User: Which surface of the target does this nanobody cover? The target is an XRE family transcriptional regulator from an unclassified Mesorhizobium.

Target: MQSTDIIDTVNAVLRSTRTRQRELAEFCRVTQGHVSKVLSRKVPPSAGLEADLADWLVKADSTATASGSELEEAMSRLRNAPEEHRMHILHILNNLSALV

Starting nanobody: QVQLVETGGGLVQAGGSLRLSCVASGGSSSNAPMGWFRQAPGKERDFVAGILERLQLLYYQDSVKGRFTISRDNAKNTVYLQMNSLKPEDTAVYYCKALVRDEGNPDAFYPVWGRGTLVTVSS

Here is the predicted structure of the unmutated complex.
């Protein structure tokens, strides 16, 4: 598990979630210009902003969970398909897995 | 309703170690605590460390990086803070925090704080 400081972590999560700095600034109730300076390490974050960044990270993490849960739910529905469809579903899944 | 209880605080000499625990209970889910904050006398409550389970990231305030380690035991619904190489400036009340999904608006979250555990580092 990677260990970084909070600024590096926020930058990594913004990139991976494709979130714009303006959206982060709105969440933290500061200007986009201020967020930009903080994320580029031109100014240090206040204690209040650090707390907001930590909260944002948790909310971003929960969204990643929702995406993973959707796949798990889809797989569960396929596993529970009626028996008369199971061979057909397995054929489809095998074809999809070959696209790795 | 979610409740958070911190344990493990106490008095320790500089250079020593302590391990804090935060147990989450109540509510309908295992919403694990998200991280640790601390408040020294006369100062604002500062972020210390956080953990993102699904993104597989640990993150820290710069001043504690390399000395403190956050970890989680999902079976116990517990978050830990291992504090090594303690310094007098680490003296504070340490709080764990969770964001809990709002029952009335499932797209909203509200913070829940533990009651805190006092850590005193003597010089």
């Amino acid at each position: 598990m990677q260990s970084t400081d909070i600024i590096d972590t926020v930058n990594a999560v913004l990139r991976s979630t494709r979130t714009r700095q303006r959206e982060l600034a709105e969440f933290c109730r500061v200007t986009q210009g201020h967020v930009s300076k903080v994320l580029s390490r031109k100014v240090p974050p206040s204690a209040g902003l650090e707390a907001d960044l930590a909260d944002w990270l948790v909310k971003a993490d929960s969204t990643a969970t929702a995406s993973g849960s959707e796949l798990e739910e889809a797989m569960s529905r396929l596993r529970n398909a009626p028996e008369e469809h199971r061979m057909h579903i397995l054929h489809i899944l095998n074809n999809l897995s070959a696209l790795v | 309703q979610v409740q958070l209880v911190e344990t493990g605080g106490g008095l320790v000499q500089a250079g020593g170690s302590l391990r804090l625990s935060c147990v989450a209970s109540g509510g309908s889910s295992s919403n694990a605590p998200m991280g640790w904050f601390r408040q020294a006398p006369g100062k604002e409550r500062d972020f210390v460390a956080g953990i993102l389970e699904r993104l597989q990231l640990l993150y820290y305030q710069d001043s504690v990086k390399g000395r403190f380690t956050i970890s989680r035991d999902n079976a116990k619904n517990t978050v830990y803070l291992q504090m090594n190489s303690l310094k007098p400036e680490d003296t504070a009340v340490y709080y764990c925090k969770a964001l809990v999904r709002d029952e009335g608006n499932p797209d909203a979250f509200y913070p829940v704080w533990g009651r805190g555990t006092l850590v005193t580092v003597s010089s």

Model: It covers the target's N-terminal strand, the helix bearing Ile6, Thr9 and Val13, and a helical face running from Ala47 past Asp61. The binder meets these with CDR2, CDR3, a little of CDR1 and several framework residues, numbered here sequentially along the chain. All structures and binding effects described are computed, not measured.

User: What does Phe109→Val do in the binder's CDR3?

Model: Phe109 rests against the target's Lys59. The substitution is predicted to impair binding, and the candidate has no reliable placement. Valine may be too short to replace the ring's contact.

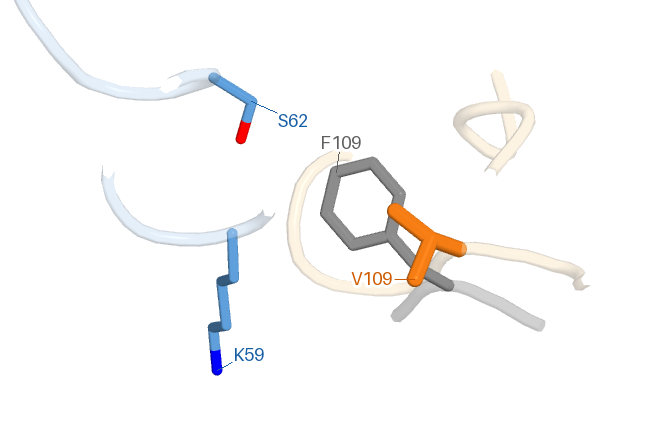
Phe109→Val near the target's Lys59 and Ser62, with the old side chain gray, the new one orange and target residues blue. Dashes in these pictures mark polar contacts in a single prediction; the description keeps to bonds found in a majority of the models.

User: And Lys97→Val, in the same loop?

Model: Lys97 forms a salt bridge with the target's Asp55. Valine brings a large predicted loss and leaves the binding mode uncertain. The likely cause is that the aspartate loses its positive partner.

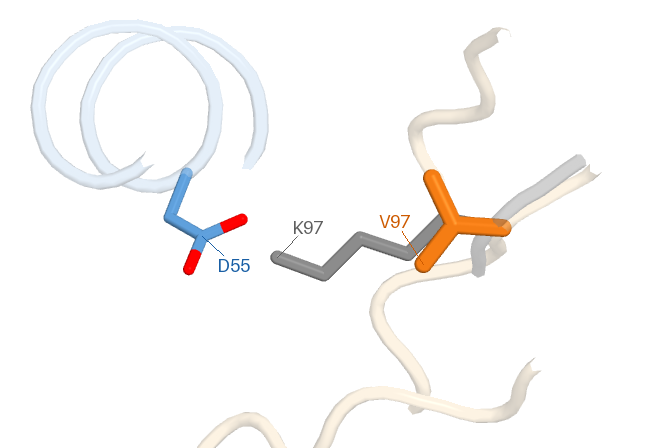
Lys97→Val laid onto the earlier pose, beside the target's Asp55.

User: What about Gln56→Arg in CDR2?

Model: Gln56 lies against the target's Met1. Arginine is expected to enhance affinity, so this candidate becomes the running best. It only grazes the target's Met1 and Gln2, and those contacts do not explain the gain.

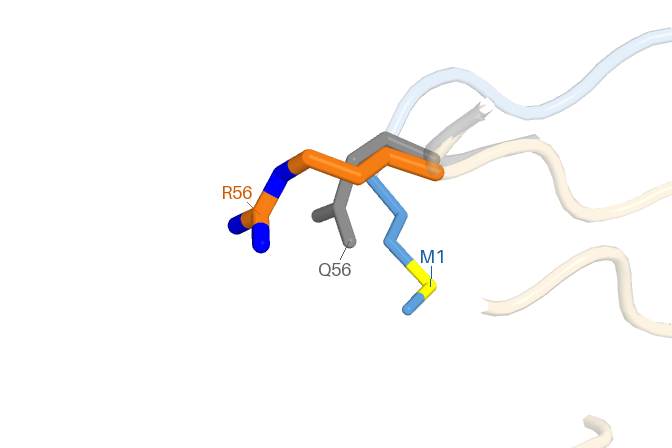
Gln56→Arg beside the target's Met1.

User: With that in place, how does the binder's Leu58→Thr fare?

Model: Leu58 touches the target's Met1 and Ser3, and its backbone hydrogen-bonds with those of Gln2 and Thr4. Predicted binding is about the same, so leucine stays. Threonine keeps the strand pairing and trades the packing for a hydrogen bond to the Gln2 backbone, while the binder's Arg101 gains one to the target's Ser62. The pairing may matter more than leucine's bulk.

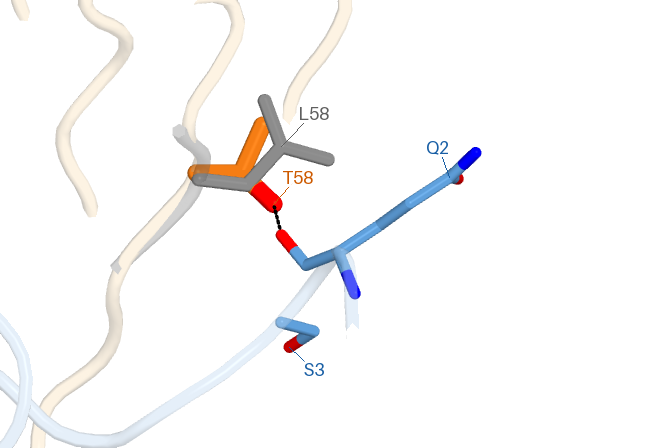
Leu58→Thr with the old binder laid onto the new pose, near the target's Gln2 and Ser3.

User: What happens with the binder's Leu57→Ile?

Model: In the running best, this CDR2 leucine only brushes the target's Met1, Gln2, Thr9 and Val13. The candidate comes out ahead in the prediction and is carried forward. Isoleucine settles against Thr9, although the binder's Arg54 loses contact with the target's Thr65. Branching close to the backbone may suit this strand-like stretch.

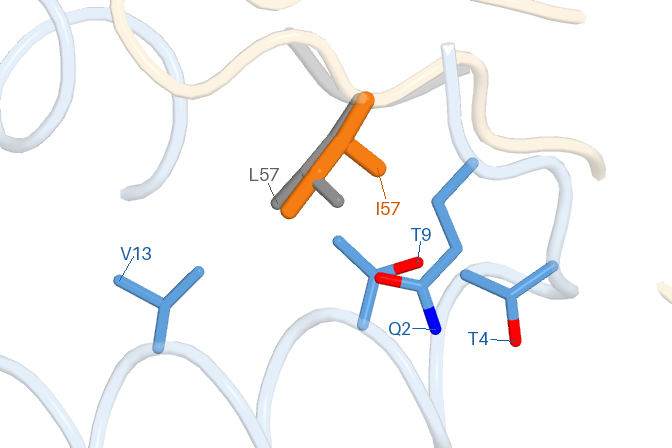
Leu57→Ile among the target's Gln2, Thr4, Thr9 and Val13.

User: And Tyr59→Asp, further along CDR2?

Model: Tyr59 nestles among the target's Ile6, Thr9, Ala54 and Leu57. Aspartate is expected to reduce affinity sharply, and no dependable complex emerges. It probably puts a small charged group where a broad ring covered mostly nonpolar surface.

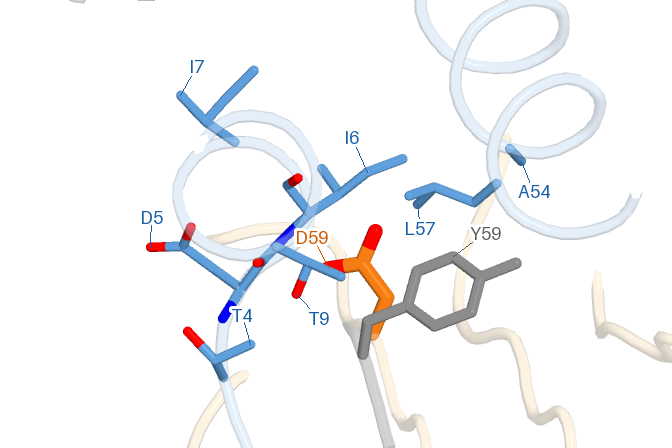
Tyr59→Asp laid onto the earlier pose, near the target's Ile6, Thr9, Ala54 and Leu57.

User: How about the binder's Leu58→His?

Model: Leu58 now touches the target's Met1 and still pairs with Gln2 and Thr4. Histidine is a predicted loss. It makes only glancing contact with Thr4, the backbone bonds disappear, and the binder's Ile51 leaves Met1. Since threonine keeps those bonds and is tolerated, the broken pairing is the likely cause.

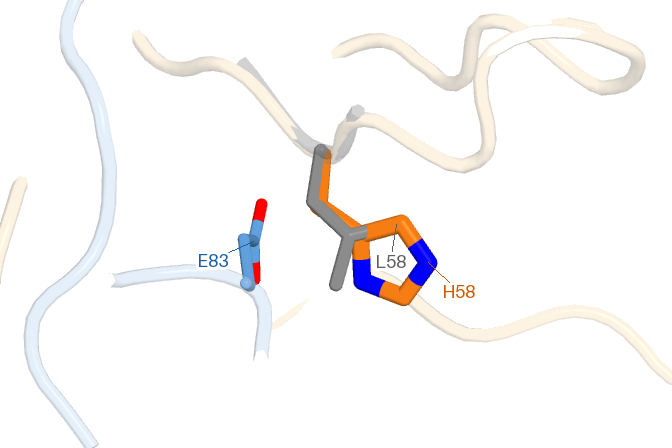
Leu58→His with the old binder laid onto the new pose, showing the target's Glu83.

User: What does Leu55→Lys do in CDR2?

Model: Leu55 sits against the target's Val13, Asp61 and Ala64, with its backbone hydrogen-bonded to Asp61. The candidate falls far behind in the prediction, with no trustworthy pose. Despite the nearby aspartate, this spot seems to need a nonpolar side chain against the valine and alanine.

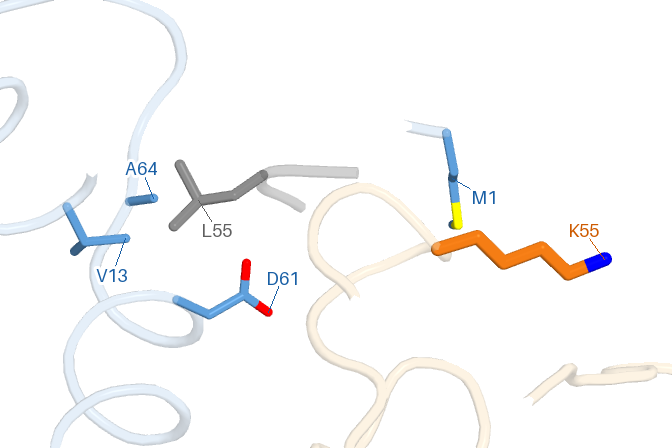
Leu55→Lys laid onto the earlier pose, near the target's Val13, Asp61 and Ala64.

User: And the binder's Tyr59→Arg?

Model: This replaces the ring lying among the target's Ile6, Thr9, Ala54 and Leu57. Binding is predicted to be greatly impaired, and the binder's placement is unresolved. Both charges fare badly here, which suggests a need for an uncharged, probably aromatic, side chain.

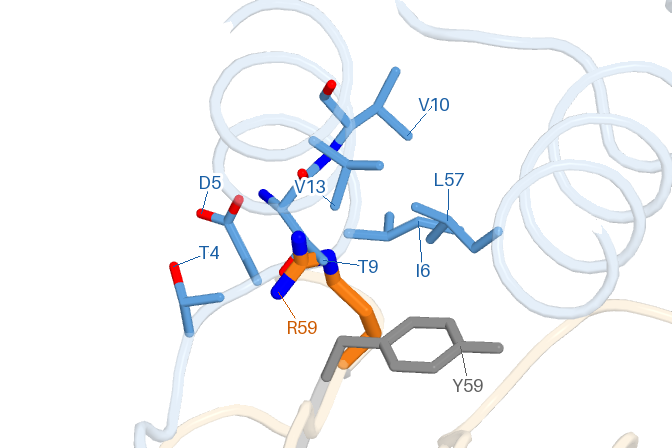
Tyr59→Arg laid onto the earlier pose, near the target's Ile6, Thr9, Val13 and Leu57.

User: What about the binder's Arg56→Asn?

Model: In the running best, Arg56 makes a backbone hydrogen bond with the target's Gln2. Asparagine is expected to reduce affinity. It keeps that bond and touches Met1, but the binder's Tyr59 loses contact with the target's Ala54. Arginine outperforms both amides, so its length or charge may help, though the contacts do not settle this.

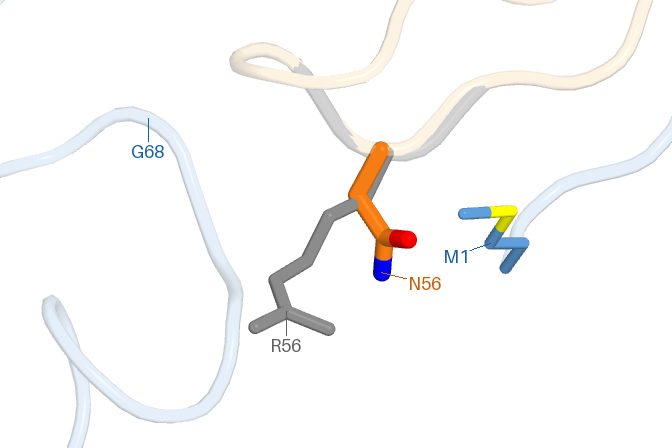
Arg56→Asn near the target's Met1 and Gly68.

User: How does Leu52→Lys fare in CDR2?

Model: Leu52 fits against the target's Leu57, Val58 and Asp61. The predicted loss is large, with no credible docked arrangement. Burying a charge beside the target's leucine and valine is probably costly.

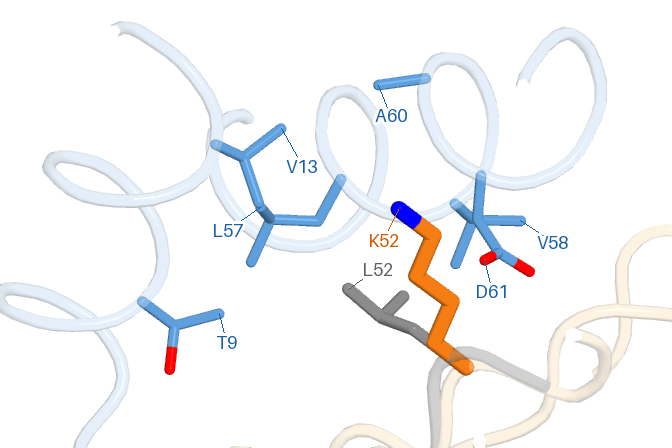
Leu52→Lys laid onto the earlier pose, near the target's Leu57, Val58 and Asp61.

User: And Arg54→Trp, in that loop too?

Model: Arg54 lies along the target's Asp61 and Ala64. Its backbone bonds to Asp61, and it also hydrogen-bonds to the backbones of Ser62 and Ala64. Tryptophan is predicted to impair binding severely, leaving the pose in doubt. A rigid ring with one donor presumably cannot reproduce that network.

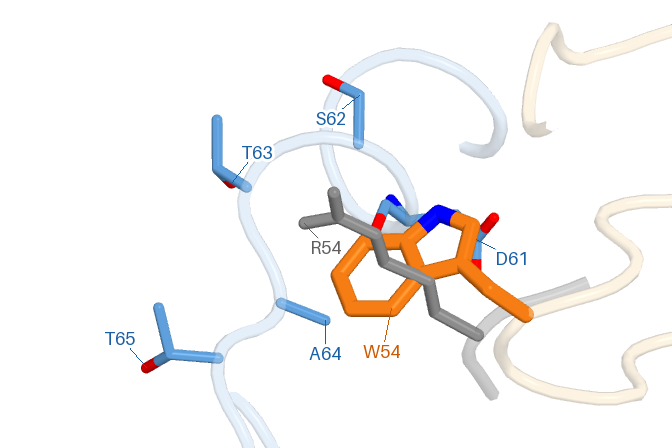
Arg54→Trp laid onto the earlier pose, beside the target's Asp61, Ser62 and Ala64.

User: What happens with the binder's Leu52→Ile?

Model: The leucine contacts the target's Leu57, Val58 and Asp61. Its isomer comes out far behind in the prediction, without a convincing placement. Size and hydrophobicity are barely altered, so shape appears to matter here as well.

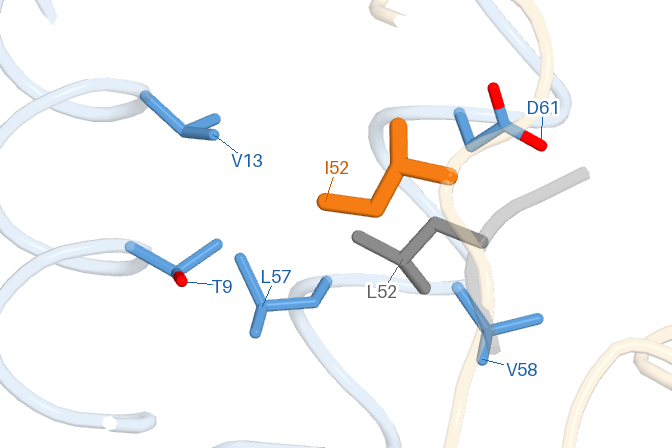
Leu52→Ile near the target's Leu57, Val58 and Asp61.

User: And the binder's Arg54→Gly?

Model: This removes the side chain that runs along the target's Asp61 toward Ser62 and Ala64. Affinity is expected to drop steeply, and the model cannot place the binder with confidence. Glycine offers no side-chain hydrogen bonds and may also loosen the loop.

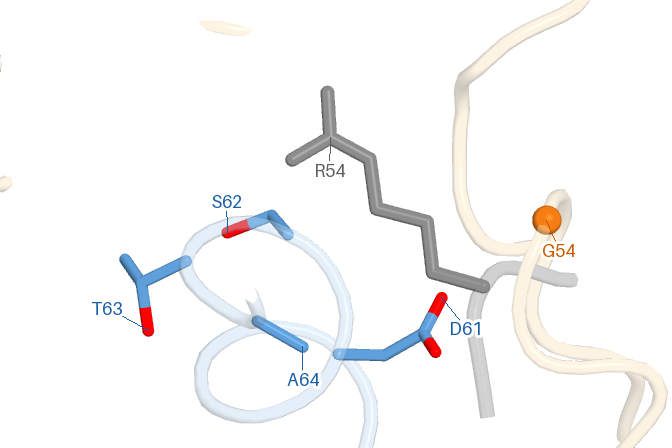
Arg54→Gly laid onto the earlier pose, beside the target's Asp61, Ser62 and Ala64.

User: What about the binder's Leu52→Gly?

Model: This takes away the side chain facing the target's Leu57, Val58 and Asp61. It is a large predicted loss, again with an uncertain pose. Together with lysine and isoleucine, it suggests a space that needs filling with leucine's particular nonpolar shape.

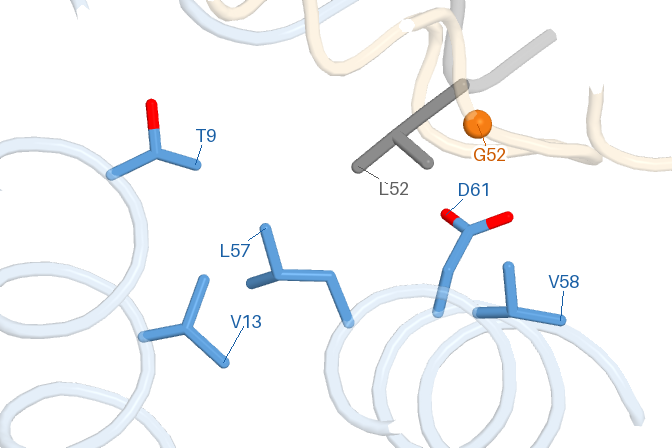
Leu52→Gly near the target's Leu57, Val58 and Asp61.

User: How does the binder's Arg54→Asn do?

Model: Arginine here engages the target's Asp61 and the backbones of Ser62 and Ala64. Asparagine is predicted to impair binding greatly. It hydrogen-bonds with Asp61 and Thr65 but not Ser62 or Ala64, and the binder's Phe47 loses contact with the target's Glu50. All three replacements point to arginine's reach and multiple donors, perhaps aided by its charge at the helix end.

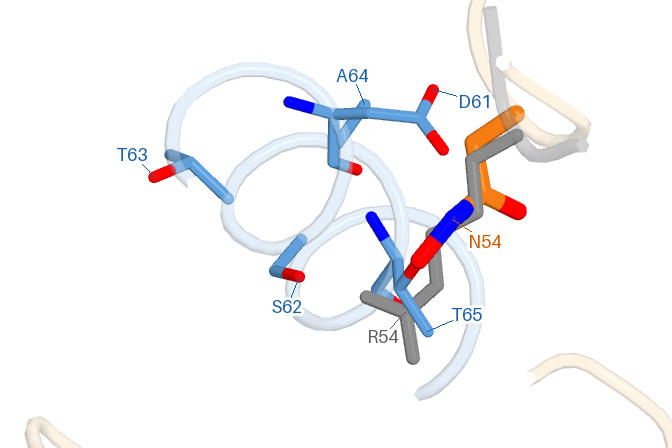
Arg54→Asn beside the target's Asp61, Ser62, Ala64 and Thr65.

User: What does Leu99→Ile do in CDR3?

Model: Leu99 rests on the target's Asp55 and Val58. The candidate comes out behind in the prediction. Isoleucine retains only the Val58 contact, so it probably covers too little of this helix.

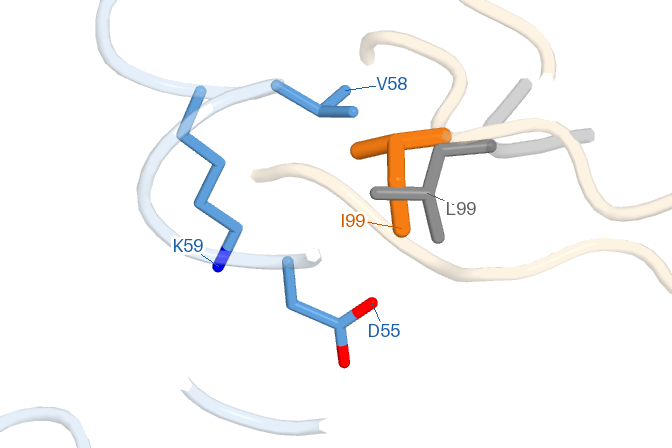
Leu99→Ile near the target's Asp55, Val58 and Lys59.

User: And the binder's Leu99→Trp?

Model: Starting from the same leucine on the target's Asp55 and Val58, tryptophan gives a large predicted gain and joins the running best. It covers Ala54 and Val58 and hydrogen-bonds to Asp55. The target's Glu50 gains a hydrogen bond from the binder's Gln61 and loses contact with its Phe47, while the binder's Phe109 shifts from the target's Lys59 to Val58. The indole likely suits this patch by combining a broad nonpolar face with a donor for the aspartate.

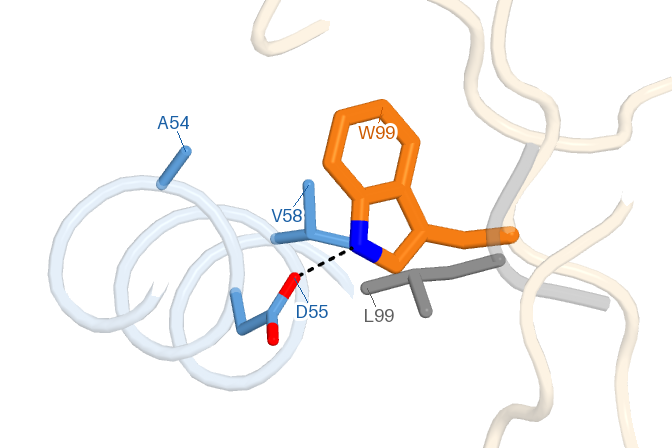
Leu99→Trp beside the target's Ala54, Asp55 and Val58.

User: What about the binder's Ile57→Val?

Model: Ile57 leans on the target's Thr9. Predicted affinity is essentially unchanged, and isoleucine is retained. Valine only skims the target's Met1, Gln2, Thr4 and Thr9, so their shared branching may count for more than the Thr9 contact.

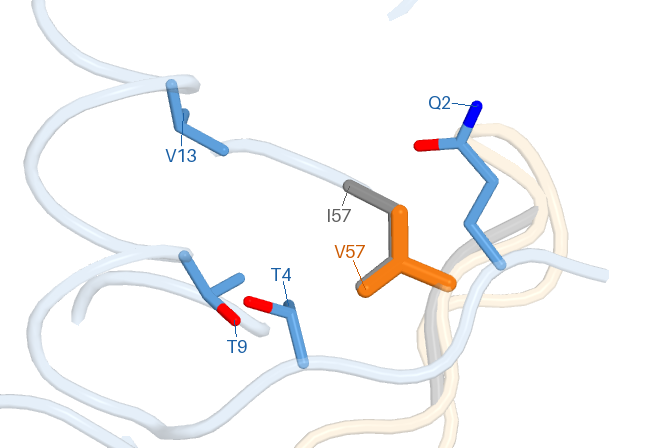
Ile57→Val among the target's Gln2, Thr4, Thr9 and Val13.

User: Which design is best overall, and what does this target want from a binder?

Model: The best carries Gln56→Arg + Leu57→Ile + Leu99→Trp. It comes out far ahead of the start in the prediction, with a confidently modelled interface.

Final nanobody: QVQLVETGGGLVQAGGSLRLSCVASGGSSSNAPMGWFRQAPGKERDFVAGILERLRILYYQDSVKGRFTISRDNAKNTVYLQMNSLKPEDTAVYYCKAWVRDEGNPDAFYPVWGRGTLVTVSS

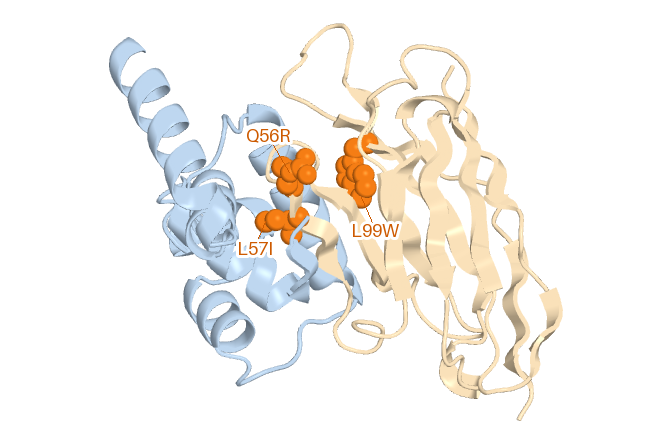
The final complex, with the target pale blue, the binder pale orange and the side chains that differ from the start as orange spheres.

The predictions favor a binder that pairs backbone to backbone with the target's N-terminal strand and fits closely against its helices. In CDR2, that means Leu52 against the target's Leu57, nonpolar Leu55 by its Val13 and Ala64, and the Tyr59 ring over its Ile6, Thr9, Ala54 and Leu57. The binder's Arg54 supplies long-reaching hydrogen bonds to the target's Ser62 and Ala64 backbones.

Along the strand, they favor arginine at binder position 56, which ends up touching the target's Glu70, isoleucine or valine at 57, and leucine or threonine at 58. In CDR3, they favor Lys97 and Trp99 both engaging the target's Asp55, with Trp99 and Phe109 covering its Val58.

They argue against charges at binder positions 52, 55 and 59, isoleucine at 52 or 99, shrinking 52, 54 or 109, a bulky ring at 54, and anything that breaks the salt bridge or the strand pairing.